A phenylalanine on one of the target's helices stood out at this binding site, surrounded by side chains from the binder's first and second helices. The target was a tautomerase cis-CaaD-like domain-containing protein from Actinomycetes, possibly just one domain of it, and the binder was a 71-residue minibinder.

Target sequence: MSVSLYYSATRPTPLTDVERAAVEGIVTAHMESFPYEYEETLYLYENGAGEPDAIVAGATKMPTDFDRVVPVLDHVLGSLTELRRSLPGAKWRVHLDDFDIPWDETDGYTLPE

Starting binder sequence: MPRVYSPAEKAEFLRAYARLLARFRAVAGSPRGLEWFLLMLHIANKLYRYVVLGEYNPEDDEEYDRGRRAA

This is the structural model for those sequences.
């Protein structure tokens, strides 16, 4: 059994080379700063999981260690915020199982304090 | 294969459960904070069913597994 974060972005135009480099940079920084060795990170599917127009698609399984849930979720959502701001003109869907994660223009996907 | 949790591990889970919900209850007075509280309640209850009650439904992983197979 798992609770998973699912994320995708669709856009009629593919990633440009500049955008692809930005995505790779965000993923690299995410991996370098991720706080746990054995929990799942942000993971992007190479072919958009077969979805047409998907410029981003992926999923992250949440920890079963309850003290790790918020740190992992926060880290992944922070990187998804950077991705969304770097990839204009896309329709984003980020959801935890069937529940949409709210987007805020100022705070992004950030958890409230 | 579902993991079996000891009574001590279940007790630690319940303490962490209570801490998480208390944190998000404190911010639930705003519309944004309420949305986050309900999301955290969903996570907490699903993990409670798994960790404390030993409930496992492989269909819960179907969307996750499908995406990872395509990757």
């Amino acid at each position: 059994m798992s609770v998973s974060l699912y994320y995708s972005a669709t856009r009629p135009t593919p990633l440009t080379d500049v955008e692809r480099a930005a995505v790779e940079g965000i993923v690299t920084a995410h991996m370098e700063s991720f706080p746990y060795e054995y929990e799942e990170t942000l993971y992007l599917y190479e072919n958009g999981a077969g979805e047409p127009d998907a410029i981003v698609a992926g999923a992250t399984k949440m920890p079963t260690d309850f003290d790790r849930v918020v740190p992992v979720l926060d880290h992944v959502l922070g990187s998804l915020t950077e991705l969304r701001r770097s990839l204009p003109g896309a329709k984003w869907r980020v959801h935890l199982d069937d529940f949409d994660i709210p987007w805020d223009e100022t705070d992004g996907y950030t958890l409230p304090e | 294969m579902p993991r079996v949790y000891s009574p001590a591990e279940k007790a630690e889970f319940l303490r962490a459960y209570a801490r998480l919900l208390a944190r998000f209850r404190a911010v639930a007075g705003s519309p944004r904070g309420l949305e986050w509280f309900l999301l955290m309640l969903h996570i907490a209850n699903k993990l409670y069913r798994y960790v404390v009650l030993g409930e496992y439904n492989p269909e819960d992983d179907e969307e996750y597994d499908r995406g990872r197979r395509a990757a």

All structures and changes in binding were predicted by computation, and none was checked by measurement.

That phenylalanine was the target's F66. Binder helix 2 also lay along a nonpolar surface that included the target's L96, I101 and L111, while helix 3 ran past the target's N-terminus and the strand carrying Y6. Each trial made substitutions in the current lead, initially the starting binder.

## Trial 1: V27N and Y64W

Binder V27, in helix 1, rested on the target's P112. Y64, in helix 3, lay against target residues Y6, E40, A59 and K61, hydrogen bonding to E40 and, through its backbone, to Y6. The pair was predicted to be harmless, and the current lead stayed. W64 kept both hydrogen bonds, which may explain the tolerance, while N27 only grazed the target's E113.

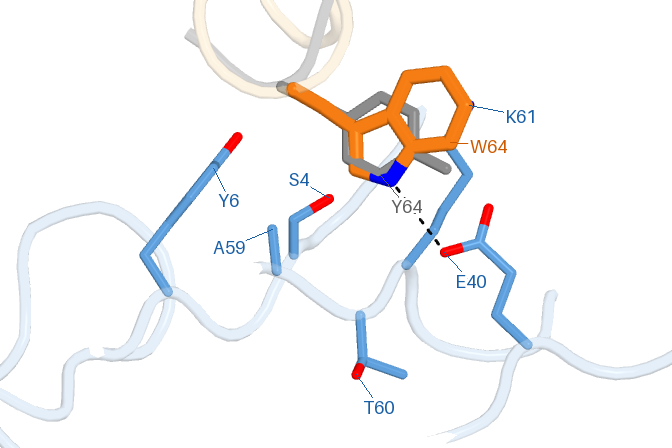
Y64W near target residues Y6, E40, A59 and K61, with the old side chain gray, the new one orange and the target's residues blue. Only one of the repeated predictions is pictured each time, with dashes for its possible hydrogen bonds; the text follows the consensus of the predictions, so the two can differ.

## Trial 2: A16K and L39P

A16 in binder helix 1 touched the target's F66, and L39 in helix 2 met the target's F99 and I101. The predicted effect was neutral, so neither substitution was kept. K16 formed a salt bridge with the target's D67 as binder R19 lost its own, possibly an even trade. P39 retained the leucine's partners, although proline usually strains a helix.

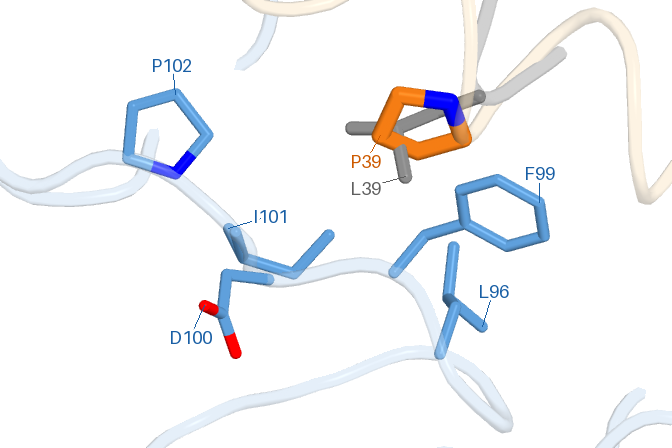
L39P beside target residues L96, F99 and I101.

## Trial 3: W36H and D60L

The binder's W36, in helix 2, spanned target residues L73, L77, I101, P102, L111 and P112, while D60 in helix 3 touched the target's M1. These substitutions were predicted to be very harmful and were dropped. No reliable bound arrangement emerged. A smaller, more polar histidine would plausibly cover that nonpolar patch poorly, but D60L may have contributed.

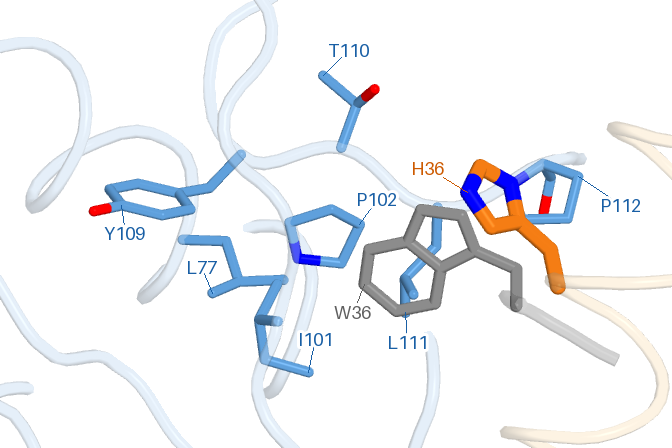
W36H among target residues L77, I101, P102, L111 and P112.

## Trial 4: D61L and G67V

In binder helix 3, D61 touched the target's M1 and hydrogen bonded to S2, and G67 just brushed the target's Y45. The predicted effect was strongly negative, leaving the current lead in place. The variant could not be placed on the target with confidence. Leucine cannot make side-chain hydrogen bonds and valine needs more room than glycine, so either could have been responsible.

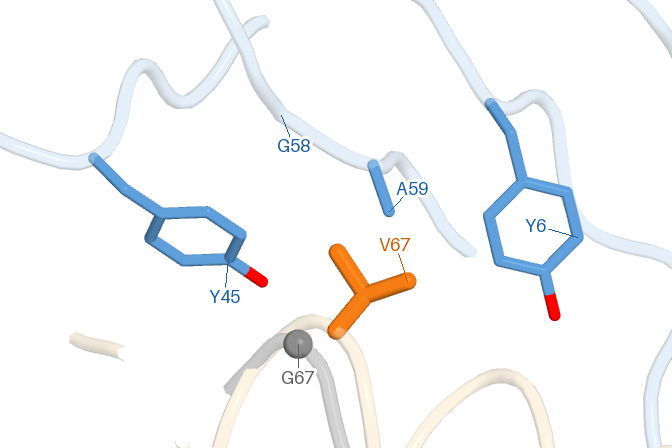
G67V near target residues Y6, Y45, G58 and A59.

## Trial 5: Y64I

This substitution removed the binder tyrosine that contacted the target's Y6, E40, A59 and K61. It was predicted to be harmless but was not adopted. I64 lost the target's E40 yet kept the backbone hydrogen bond to Y6, and binder D65 gained a salt bridge to the target's K61. With tryptophan also tolerated, the backbone bond may have mattered more than the particular side chain.

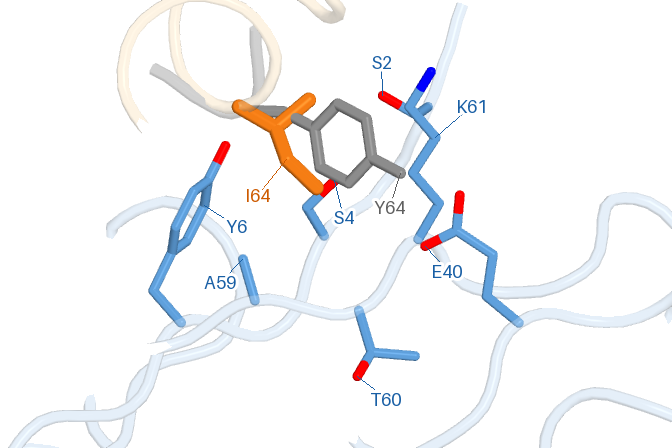
Y64I beside target residues Y6, E40, A59 and K61.

## Trial 6: K46T and D61N

K46 in binder helix 2 touched the target's M1 and V3, bonded to the S2 backbone and formed a salt bridge with D97. Binder D61 also held the target's M1 and S2. Predicted binding hardly moved, and the current lead remained. T46 kept only the packing, whereas N61 preserved the aspartate's hydrogen bonds. Neither charge therefore appeared essential.

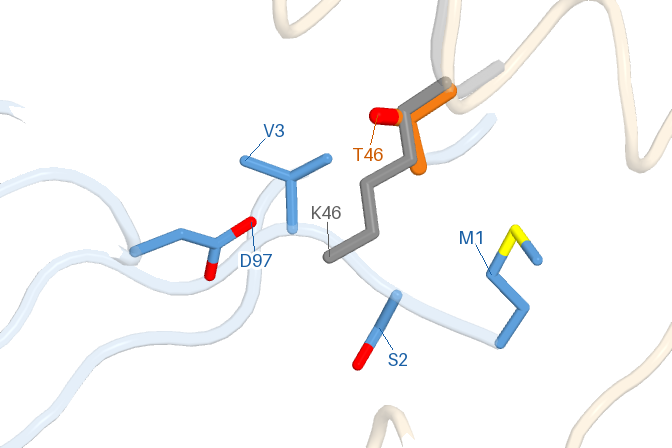
K46T with target residues M1, S2, V3 and D97.

## Trial 7: L20F

L20, in binder helix 1, leaned on the target's F66. Phenylalanine there was predicted to be helpful, and this variant became the current lead. F20 reached the target's V69 and V70 as well as F66, and binder M40 gained contact with the target's L73. The larger ring probably covered the nonpolar face of this target helix more completely.

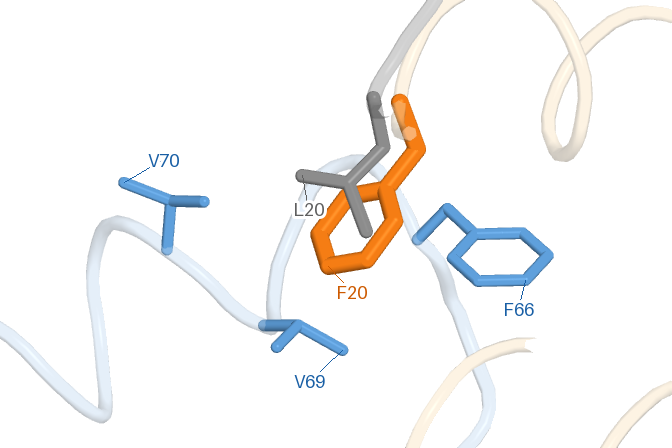
L20F against target residues F66, V69 and V70.

## Trial 8: L39V and Y50N

In the current lead, binder L39 touched the target's L96, F99 and I101, and Y50, further along helix 2, touched the target's M1. The predicted effect was neutral, and the pair was set aside. V39 lost the target's F99, and N50 had no lasting partner, suggesting that both lost contacts were dispensable.

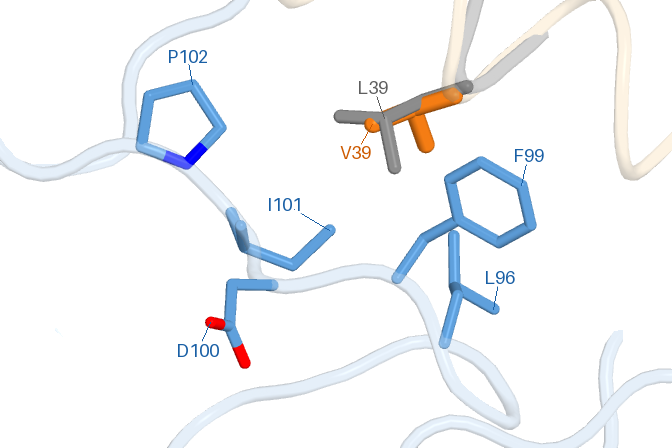
L39V near target residues L96, F99 and I101.

## Trial 9: F20L and W36L

Binder F20 covered the target's F66, V69 and V70, while W36 lay on the target's L77, I101, P102, L111 and P112. Changing both to leucine was predicted to be very harmful, so the aromatic residues stayed. L20 reached only F66, and L36 lost L77 and I101. Undoing L20F presumably explained part of the decline, but its size suggested that the tryptophan's broad ring mattered too.

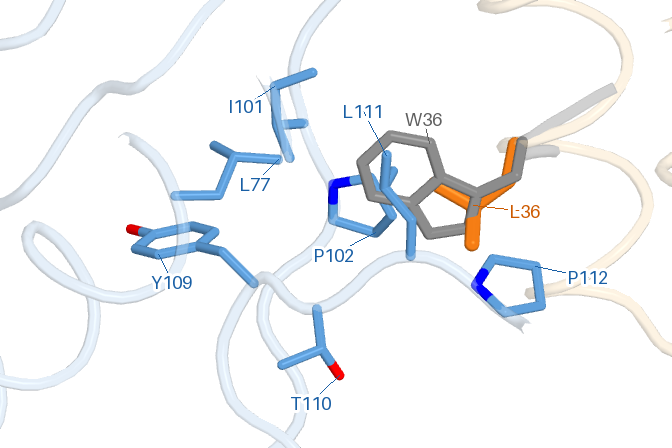
W36L among target residues L77, I101, P102, L111 and P112.

## Trial 10: H42F and E63F

H42 in binder helix 2 lay against the target's D97 and F99 and hydrogen bonded to D97. E63 in helix 3 touched the target's Y6 and sat near the like charge of D98. Together the substitutions had a negative predicted effect and were discarded. Both phenylalanines maintained the packing, but F42 could not bond to D97. That loss may have outweighed any relief of charge repulsion, though neither substitution was tested alone.

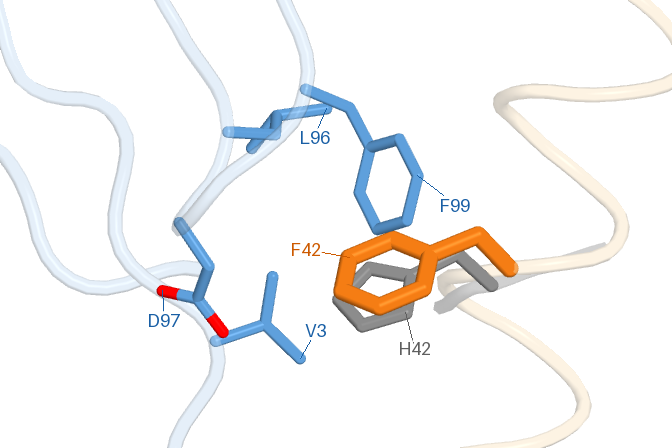
H42F beside target residues V3, L96, D97 and F99.

## Trial 11: A44L and R68M

A44 in binder helix 2 touched the target's F66. R68 in helix 3 made a salt bridge with the target's E40, rested on Y43 and bonded to the A59 backbone. The combination was predicted to be harmful and was not kept. M68 lay on the target's Y43 and Y45 without either polar link. L44 still met F66, but binder F13, A16 and Y17 no longer did. Crowding around F66, lost polar bonding or both could account for the result.

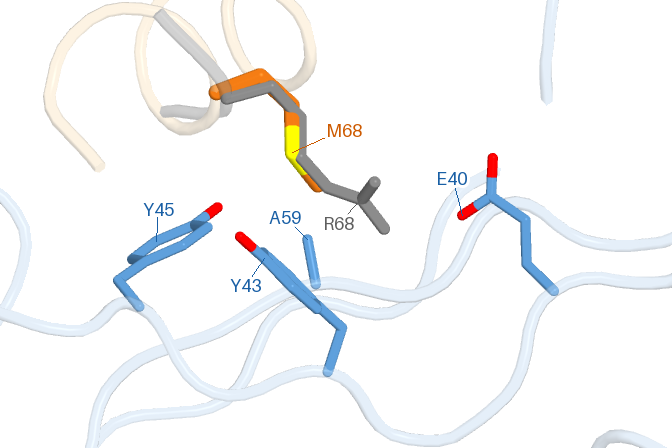
R68M with target residues E40, Y43, Y45 and A59.

## Trial 12: D61L

Binder D61, which touched the target's M1 and hydrogen bonded to the backbone and side chain of S2, was now replaced alone. The predicted effect was negative, and aspartate was retained. L61 only skimmed the target's S2 and K61, and binder Y56 lost the target's M1. Given the earlier tolerance of asparagine, this position seemed to need hydrogen bonding more than charge.

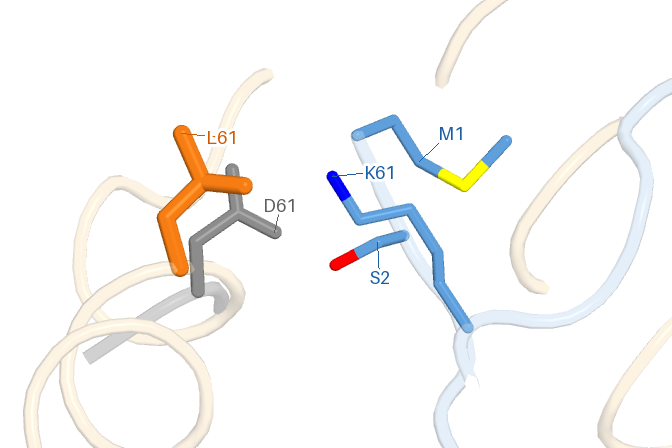
D61L near target residues M1, S2 and K61.

## Trial 13: A16K and Y17R

These neighbors in binder helix 1 both touched the target's F66. Their replacement was predicted to be helpful, and both substitutions joined F20 in the current lead. K16 and R17 stayed against F66, and K16 added salt bridges to the target's D65 and D67. Positive charge probably suited these flanking acids. Still, A16K had brought no gain alongside L39P, so the credit could not go to lysine alone.

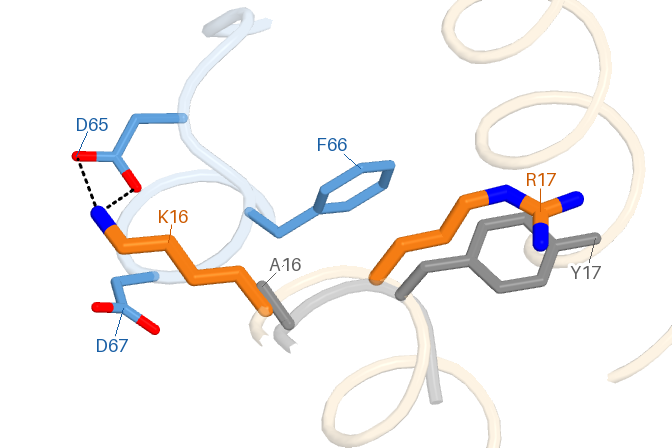
A16K and Y17R beside target residues D65, F66 and D67.

## Trial 14: E35R and I43L

In helix 2 of the current lead, E35 touched the target's P102 and I43 touched the target's L96. The predicted effect was positive, and both substitutions were carried forward. R35 remained on P102, while L43 nestled among target residues V3, M62, F66, V69 and L96. Binder W36 also regained the target's L73. Leucine branches further from the backbone than isoleucine and may have fitted this hollow better, although the charge reversal at position 35 could also have suited the acidic target.

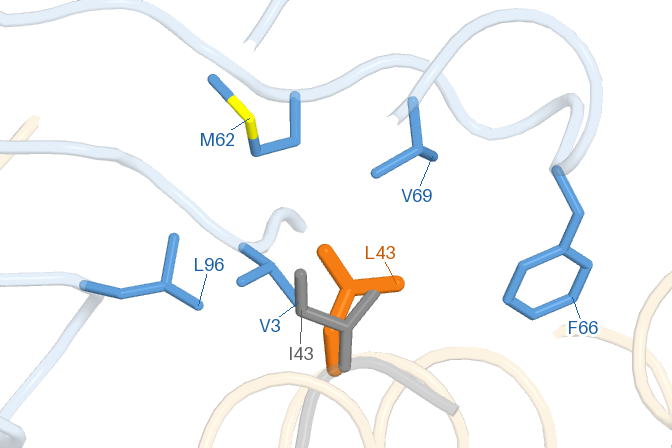
I43L among target residues V3, M62, F66, V69 and L96.

## Trial 15: L39A

Binder L39 still lay across the target's L96, F99 and I101. Trimming it to alanine was predicted to be harmless, and the current lead was unchanged. A39 kept only F99. Along with the proline and valine variants, this suggested that a position can be well packed yet add little to predicted binding.

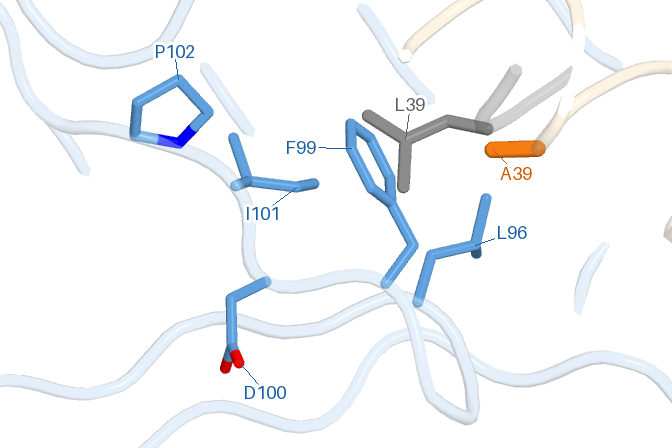
L39A beside target residues L96, F99 and I101.

## Trial 16: R23M and L43P

R23 in binder helix 1 hydrogen bonded to the backbone of the target's P112, and L43 occupied the hollow between the target's F66 and L96. The predicted effect was strongly negative, and the variant was rejected. It gave no dependable model of the complex. Proline may have distorted helix 2 where it packed closely into the target, though the loss of the arginine's bond could also have counted.

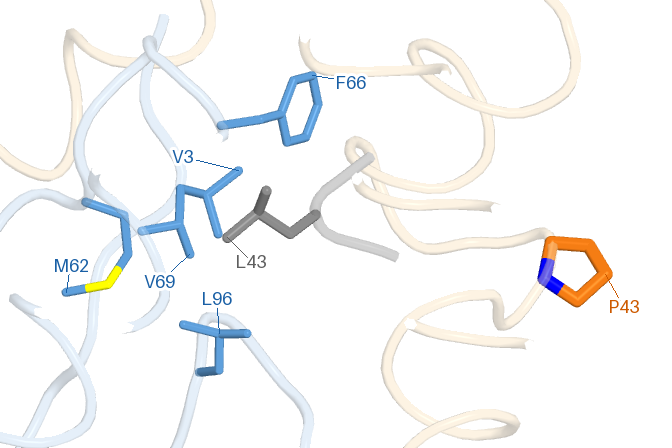
L43P, with the variant overlaid on the earlier design's pose, near target residues V3, M62, F66, V69 and L96.

## The resulting design

The highest-ranked design came from trial 14 and carried A16K, Y17R, L20F, E35R and I43L. It was predicted to bind far better than the starting binder, with a confidently modelled interface.

Final binder sequence: MPRVYSPAEKAEFLRKRARFLARFRAVAGSPRGLRWFLLMLHLANKLYRYVVLGEYNPEDDEEYDRGRRAA

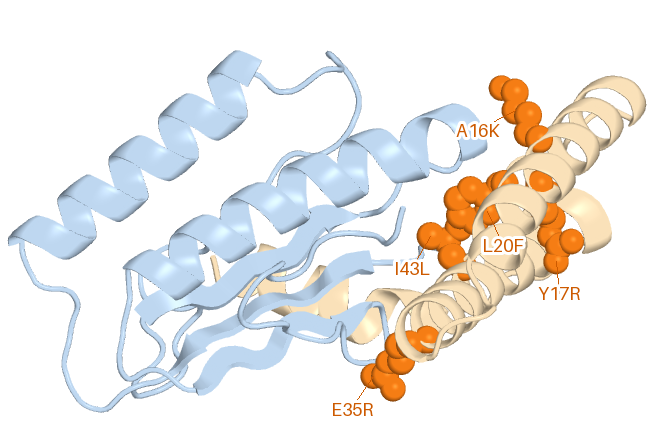
The whole final complex, with the target pale blue, the binder pale orange and the side chains that differ from the start as orange spheres.

## What the target favored

The predictions favored close nonpolar packing around the target's F66 and the adjoining patch at I101 and L111. In the binder, this meant phenylalanine at 20, tryptophan at 36 and leucine at 43, with only the phenylalanine tested alone. Basic residues at 16, 17 and 35 were favored within paired substitutions, with K16 meeting the target's D65 and D67.

The polar contacts appeared to call for aspartate or asparagine at binder position 61, facing the target's S2. Less directly, the predictions supported histidine at 42 for the target's D97 and arginine at 68 for its E40. Binder positions 39 and 64 accepted varied side chains.

The predictions argued against leucine at 61 and, on the evidence of paired substitutions, against shrinking W36, placing proline at 43, making 42 or 68 nonpolar, or adding bulk at 44 or 67.